# Shaping a minibinder against ADP-ribosylation factor

A phenylalanine sits at the heart of this site on ADP-ribosylation factor, in a loop rich in nonpolar residues, with a helix on one side and a strand bearing glutamates on the other. A helical minibinder of 93 residues was modelled against this surface and then mutated. All structures and binding effects described here were computed, not measured.

Target sequence: MQTGEYNNRTNPETQRHSIGDSTAVNTQITKMGMAFAKLFSSFFGKKDMRILMVGLDAAGKTTILYKLKLGEIVTTIPTIGFNVETVEYKNISFTVWDVGGQDKIRPLWRHYFQNTQGLIFVVDSNDRERLTEAKEELSRMLSEDELRDAVLLVFANKQDLPNAMNAAEVTDKLGLHQLRNRSWYIQATCATSGDGLYEGLDWLSNELKKSH

Starting binder: SKFDEIKEELEEDADDYTKKKVKEIIKFHKDILADYVEKKKERGEDGEDGEEDIKEIEKILVSTAVKMAFNTLDFPKEKKEKVIKMAKEFAAQ

Structure prediction before any mutation:
Amino acid sequence: MQTGEYNNRTNPETQRHSIGDSTAVNTQITKMGMAFAKLFSSFFGKKDMRILMVGLDAAGKTTILYKLKLGEIVTTIPTIGFNVETVEYKNISFTVWDVGGQDKIRPLWRHYFQNTQGLIFVVDSNDRERLTEAKEELSRMLSEDELRDAVLLVFANKQDLPNAMNAAEVTDKLGLHQLRNRSWYIQATCATSGDGLYEGLDWLSNELKKSH
Amino acid sequence: SKFDEIKEELEEDADDYTKKKVKEIIKFHKDILADYVEKKKERGEDGEDGEEDIKEIEKILVSTAVKMAFNTLDFPKEKKEKVIKMAKEFAAQ
């Protein structure tokens, strides 16, 4: 018997075992996905939009991606050098990758900058040793012409850890107050619990409405 | 090409919406590869080292396209396993 897949709407070989709350989860956008749809609904049916989520490896980007899509397990396929995950919902593309690493891979990044209106930069708030590297990568991203008009949301992630830097300290270390002609916001998050994600995305959607 | 093999497998027995999205995903990544190759030729970097770079980039792009398809669309488990095997075997070449 196939586990948990009775009445799968896209697979005739399986049925999903669904009940009231489970049916809402299995057949509709999750609470986080419903929140995303609700926050971004004014953009549906318009020009394609890309939201990029980037940061150093291990900052928590994949966990955030799962929370946005119901927390379903995303199959990981081995890649060399550049690990990119993309989720599309209607005309909105949400693309995630690690910054840093090999110079020969960087030319591929620009292809994901097209139609980008929102940039989410995820920082491990507990990793003081790599914060200078994170700042350097953020600065490099913000210098790209295609991202000139993108709104910046910073997730100061891993706030559940006892020694994590607070949002104010991350703001100072990333130099966000020195940014010119850039709309930005920083939100403390714990991706594993989902705390802060809605609040950050709420700011992002409202800011995008001003310019889009 | 490996993109075409992957596309055919993903589209097999799929509904019209899935076929449309697969086509778009594959085209996007094939276009990235084509641009990378063109840029190599423009810079005169298309010798043996350039060919190895292009092959490496193609492997990355095939894997990325498969991940995007799986994250965007629903496929039967058996089809997912077959396509993952195809991508892994290609990456190992």
């Amino acid at each position: 018997m196939q586990t948990g897949e009775y009445n799968n709407r896209t697979n005739p070989e399986t049925q999903r075992h669904s009940i009231g709350d489970s049916t809402a989860v299995n057949t509709q956008i999750t609470k986080m996905g419903m929140a995303f749809a609700k926050l971004f609904s004014s953009f549906f049916g318009k020009k394609d939009m890309r939201i990029l989520m980037v940061g150093l490896d291990a900052a928590g980007k994949t966990t955030i991606l799962y929370k946005l899509k119901l927390g379903e397990i995303v199959t990981t396929i081995p890649t060399i050098g550049f690990n990119v995950e993309t989720v599309e919902y209607k005309n909105i593309s949400f693309t995630v990758w690690d910054v840093g690493g090999q110079d020969k891979i960087r030319p591929l990044w620009r292809h994901y900058f097209q139609n980008t209106q929102g940039l989410i930069f995820v920082v491990d708030s507990n990793d003081r040793e790599r914060l200078t590297e994170a700042k350097e990568e953020l600065s490099r991203m913000l210098s790209e012409d295609e991202l000139r008009d993108a709104v910046l949301l910073v997730f100061a992630n891993k706030q559940d850890l006892p020694n994590a830097m607070n949002a104010a300290e991350v703001t100072d270390k990333l130099g966000l107050h020195q940014l010119r002609n850039r709309s930005w916001y920083i939100q403390a998050t714990c991706a594993t619990s989902g705390d802060g994600l809605y609040e950050g995305l709420d700011w992002l959607s409202n800011e995008l409405k001003k310019s889009h | 090409s490996k993109f075409d093999e992957i596309k055919e497998e993903l589209e097999e027995d799929a509904d019209d919406y899935t076929k449309k999205k697969v086509k778009e995903i594959i085209k996007f990544h094939k276009d990235i590869l084509a641009d990378y190759v063109e840029k190599k030729k423009e810079r005169g970097e298309d010798g043996e080292d350039g060919e190895e770079d292009i092959k490496e980039i193609e492997k990355i792009l095939v894997s990325t396209a498969v991940k995007m398809a799986f994250n965007t669309l629903d496929f039967p488990k058996e089809k997912k396993e077959k396509v993952i095997k195809m991508a892994k075997e290609f990456a190992a070449q």

Each variant was built on the current lead, the best design up to that point, and compared with it.

## I to N at position 84

Relative to the starting design, this mutation gave a predicted equivalent binder. In helix 4, I84 had rested against the target's I77, whereas asparagine hydrogen-bonded to its T76. The polar contact apparently made up for the nonpolar one, and the mutation was not kept.

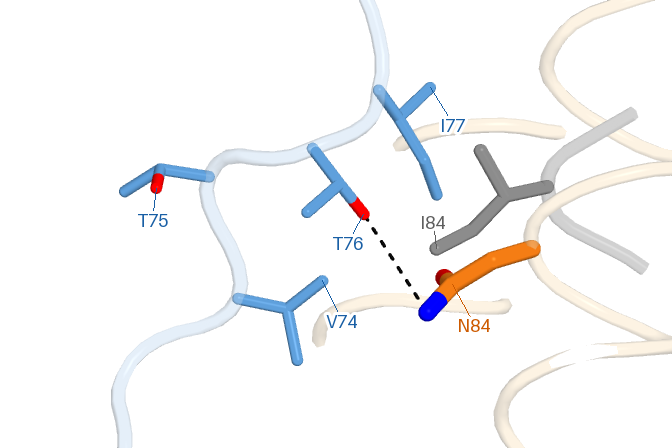
I to N at binder position 84 near target T76 and I77, with the old side chain gray, the new one orange and target residues blue. Only one of the repeated predictions is pictured each time, with dashes for its possible hydrogen bonds; only those that persist from model to model count as bonds in the text.

## D to G at position 74

Predicted binding persisted unchanged. This loop aspartate had only grazed the target's R9 and T10, so glycine probably gave up little. New polar contacts elsewhere brought no net gain, and the lead stood.

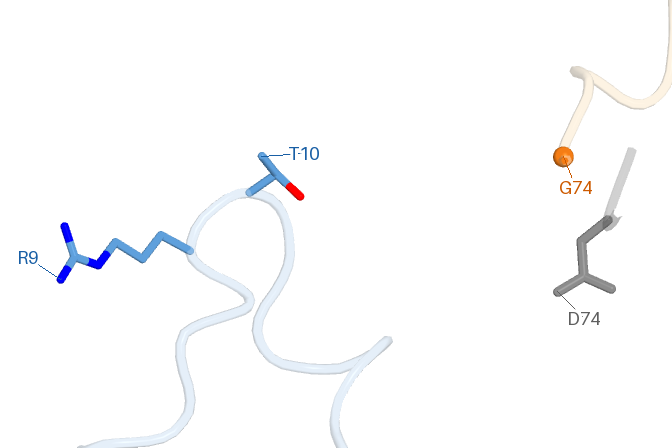
D to G at binder position 74, with target R9 and T10.

## D to E at position 49, F to L at 70, T to I at 72

These helix 3 mutations made the modelled interaction stronger, and all were carried forward. Position 49 stayed clear of the target, L70 began to brush its V74, and I72 lay against its E88 as threonine had. Elsewhere, the binder's F28 reached the target's H111, and H29 hydrogen-bonded to the target's Y112. Improved seating may explain the gain, but no single mutation could be credited.

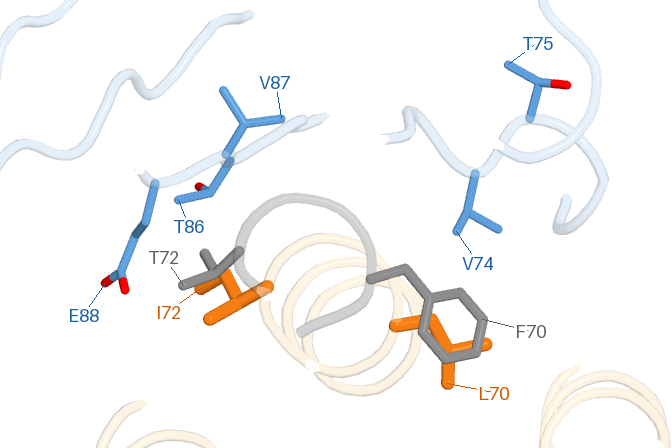
T to I at binder position 72 and F to L at 70, with target V74, T86 and E88.

## S to F at position 63

With this mutation, the binder was expected to grip about the same. In helix 3, serine had skimmed the target's loop, while phenylalanine settled against its I77, P78 and I80. However, the binder moved and its V66 lost the target's I77, perhaps cancelling the benefit. The lead was unchanged.

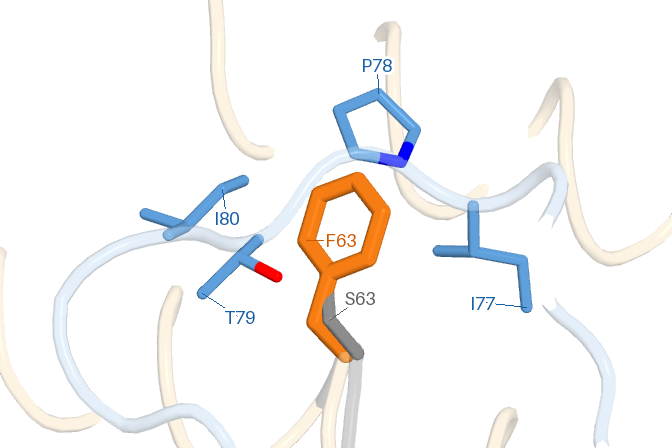
S to F at binder position 63, with target I77, P78 and I80.

## T to I at position 64

Computed affinity went up, making this variant the current lead. In helix 3, threonine had contacted the target's V84, and isoleucine reached its F82 as well. Trading a hydroxyl for more hydrocarbon likely suited this nonpolar patch.

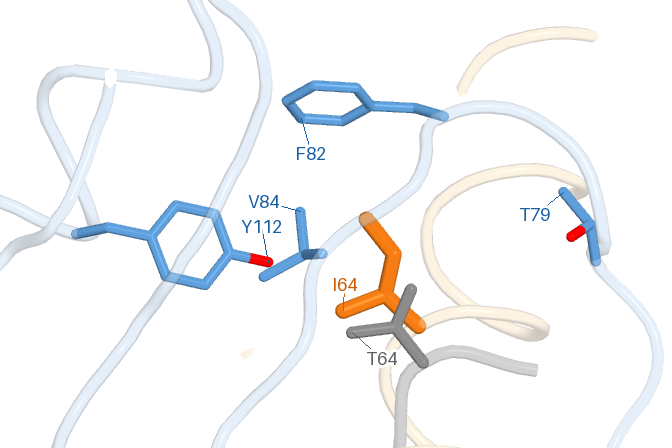
T to I at binder position 64, with target F82 and V84.

## A to E at position 87

The model rated this variant equal to the current lead, and it was set aside. Alanine in helix 4 had made no lasting contact, while glutamate lay against the target's I77. A charged side chain presumably had little to offer an isoleucine.

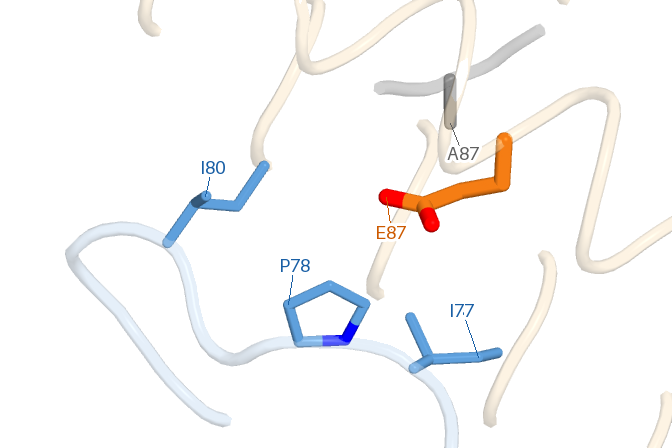
A to E at binder position 87, with target I77, P78 and I80.

## K to E at position 7, I to K at 72, L to G at 73

Predicted binding stayed level, so the lead remained. Positions 7 and 73 were off the interface before and after. K72 formed a salt bridge with the target's E88, but the binder's K21 lost its own bridge to that residue, suggesting that one lysine merely displaced another.

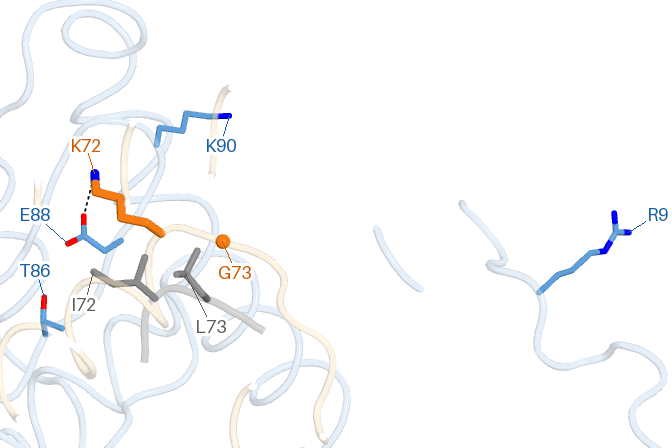
I to K at binder position 72 and L to G at 73, with target R9, T86 and E88.

## F to E at position 28, L to F at 70, L to F at 73

The modelled interaction became far weaker, and the variant was dropped. In helix 2, F28 had nestled against the target's H111 and Y112, whereas glutamate paired with its R50. The binder's I32 also lost the target's Y112. F70 met the target's V74 and I77, and F73 met its T23 and V25, but these additions seemingly could not replace the aromatic packing.

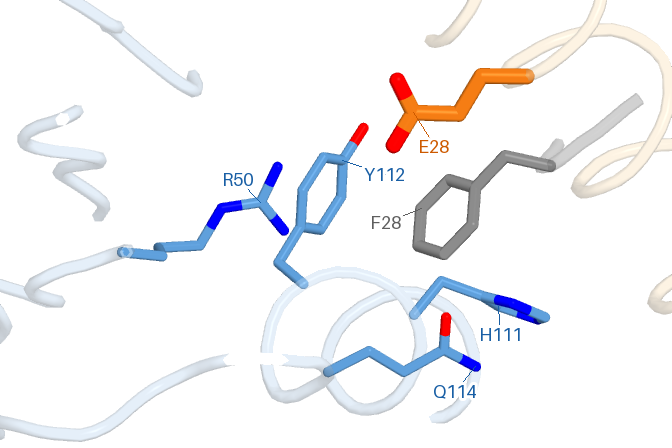
F to E at binder position 28, with target R50, H111 and Y112.

## F to S at position 28, E to K at 56, I to F at 60

This binder was predicted to grip far worse and was rejected. S28 made no stable contact, and K56 gave up a salt bridge to the target's K104, replacing an opposite charge with a like one. F60 touched more of the target than isoleucine had, including W97, I105 and L108, but the binder was displaced and its I64 lost the target's F82. Any of these could have contributed.

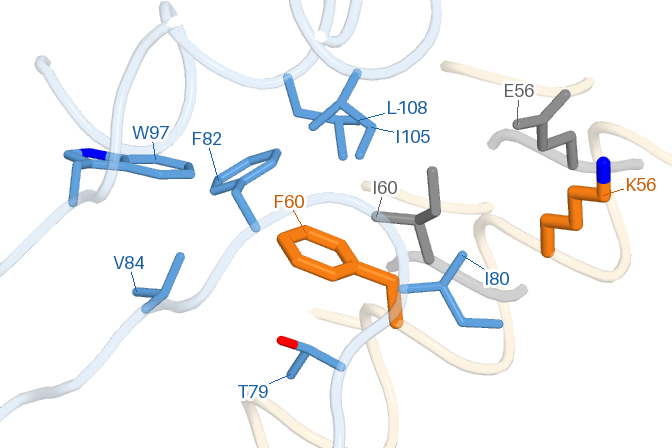
I to F at binder position 60 and E to K at 56, with target I80, F82, W97 and L108.

## K to I at position 2, K to R at 21, S to F at 63

Expected affinity rose, and all three mutations entered the current lead. Position 2 stayed away from the target, and R21 preserved the salt bridge to its E88. F63 covered the target's I77, P78 and I80, where serine had met only I80, and this time the binder's V66 kept its contact. The ring was a plausible contributor, but it had been neutral alone, so the accompanying mutations or the newer I64 may have mattered.

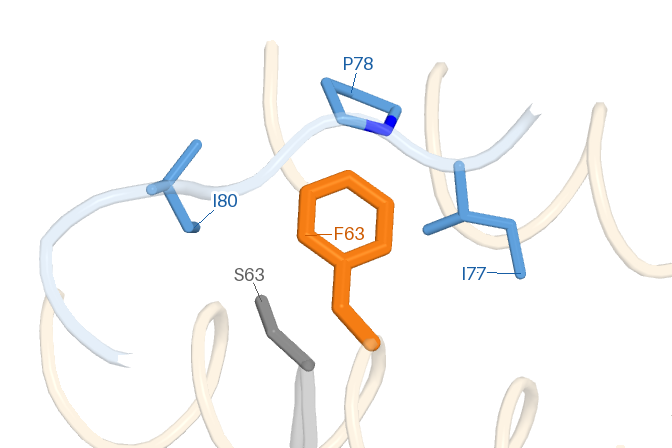
S to F at binder position 63, with target I77, P78 and I80.

## F to V at position 28, I to T at 60, F to W at 63

The result was a far poorer binder by prediction, and the lead held. V28 lost the target's H111 and Y112, and T60 kept its F82 but lost I80. W63 left the patch that phenylalanine had covered for the target's T76, and the binder repositioned. Two side chains may have been too small and the third too bulky.

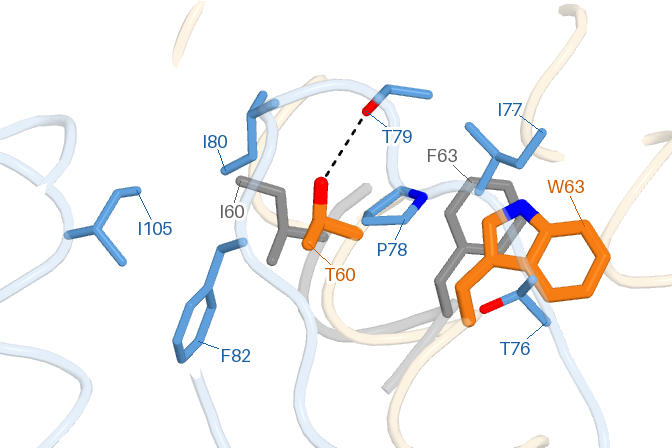
F to W at binder position 63 and I to T at 60, with target T76, I77, I80 and F82.

## I to Q at position 60, K to R at 67, N to A at 71

Computed binding deteriorated sharply, and none of these helix 3 mutations was kept. Q60 traded nonpolar contact with the target's F82 for a backbone hydrogen bond, while R67 retained the lysine's partners. Alanine could not make the hydrogen bonds that N71 had formed with the target's E85 and the backbone of its V74 and T86. Positions 60 and 71 were thus the likelier causes.

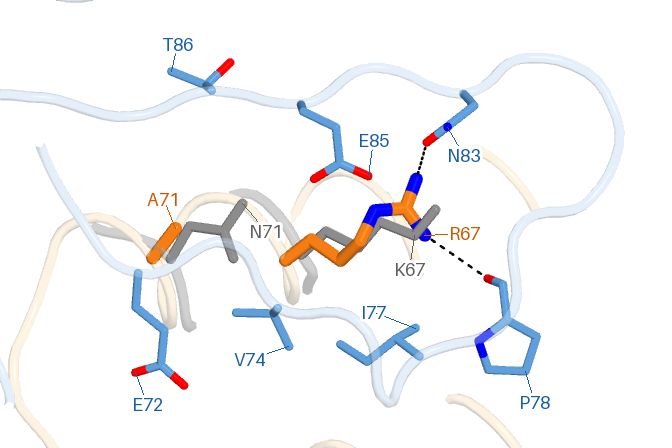
K to R at binder position 67 and N to A at 71, with target V74, N83, E85 and T86.

## E to A at position 56, I to M at 60, D to A at 74

The predicted interaction was weaker, so the lead stayed. A56 forfeited the salt bridge to the target's K104, and position 74 remained out of contact. M60 kept the target's I80 and F82 and added G81 and I105, which apparently did not offset the lost charge pair.

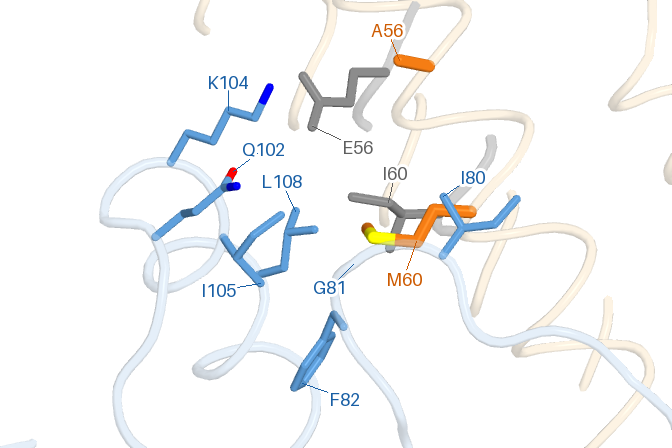
I to M at binder position 60 and E to A at 56, with target I80, F82, K104 and I105.

## L to Q at position 73

The modelled grip worsened, and the mutation was discarded. Neither side chain at this loop position held a target contact, so direct contacts did not explain the result. The effect may have been indirect, since the binder's Y36, K67 and N71 each lost a hydrogen bond.

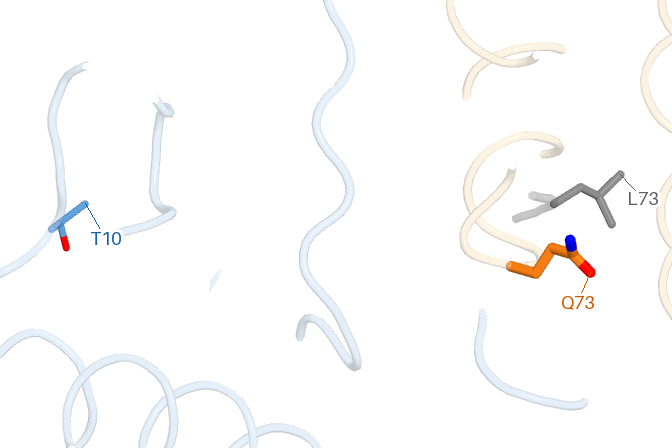
L to Q at binder position 73, with target T10.

## I to T at position 32, E to Y at 56, K to W at 59

Predicted affinity went down, and the lead was retained. T32 kept the target's H111 but lost its Y112, and W59 gave up lysine's faint contact with the target's I80. Y56 lay against the target's I80, K104 and I105 and hydrogen-bonded to its Q102, but being uncharged, it could not preserve the salt bridge to K104. The losses seemingly outweighed the new contacts.

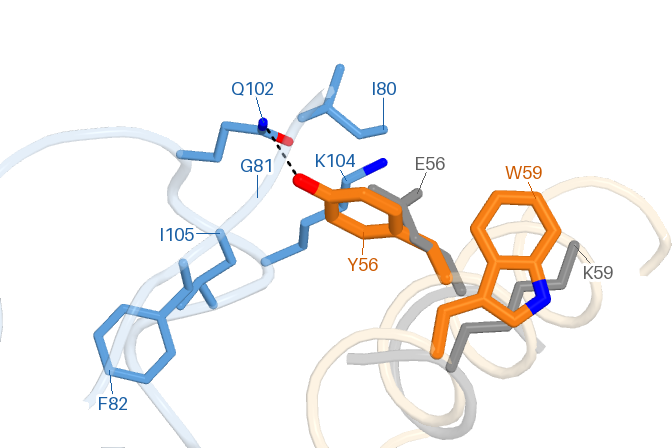
E to Y at binder position 56 and K to W at 59, with target I80, Q102, K104 and I105.

## What the predictions favor

The best design carried I2, R21, E49, F63, I64, L70 and I72. It was predicted to bind far better than the start, with a confidently modelled interface.

Final binder: SIFDEIKEELEEDADDYTKKRVKEIIKFHKDILADYVEKKKERGEDGEEGEEDIKEIEKILVFIAVKMALNILDFPKEKKEKVIKMAKEFAAQ

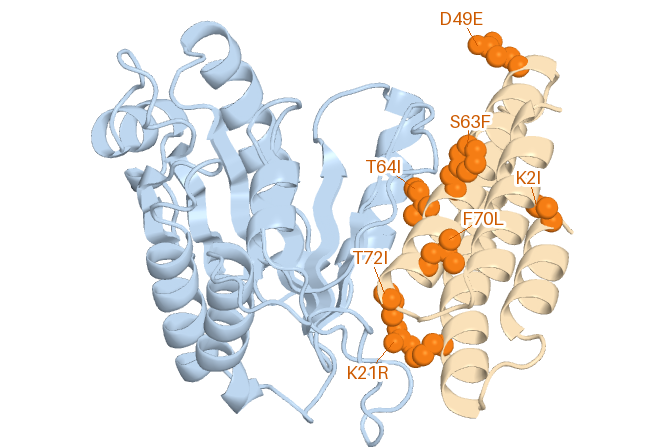
The final complex, with the target pale blue, the binder pale orange and side chains that differ from the start as orange spheres.

The predictions favor nonpolar binder side chains over the target's I77, P78, I80, F82 and V84: isoleucine at 60 and 64, and phenylalanine at 63. Only I64 improved predicted binding by itself. They also favor F28 and I32 against the target's H111 and Y112.

Around this core, they favor an acidic residue at 56 facing the target's K104, basic residues at 21 and 67 facing its E88 and E85, and N71 bonding to its E85 and nearby backbone.

The changes to avoid are replacing F28, E56 or I60, shrinking I32 or N71, and enlarging F63, although each was tested only alongside other mutations. Glutamine at 73 was unfavorable even alone. Extra contacts tended not to help when established ones were lost.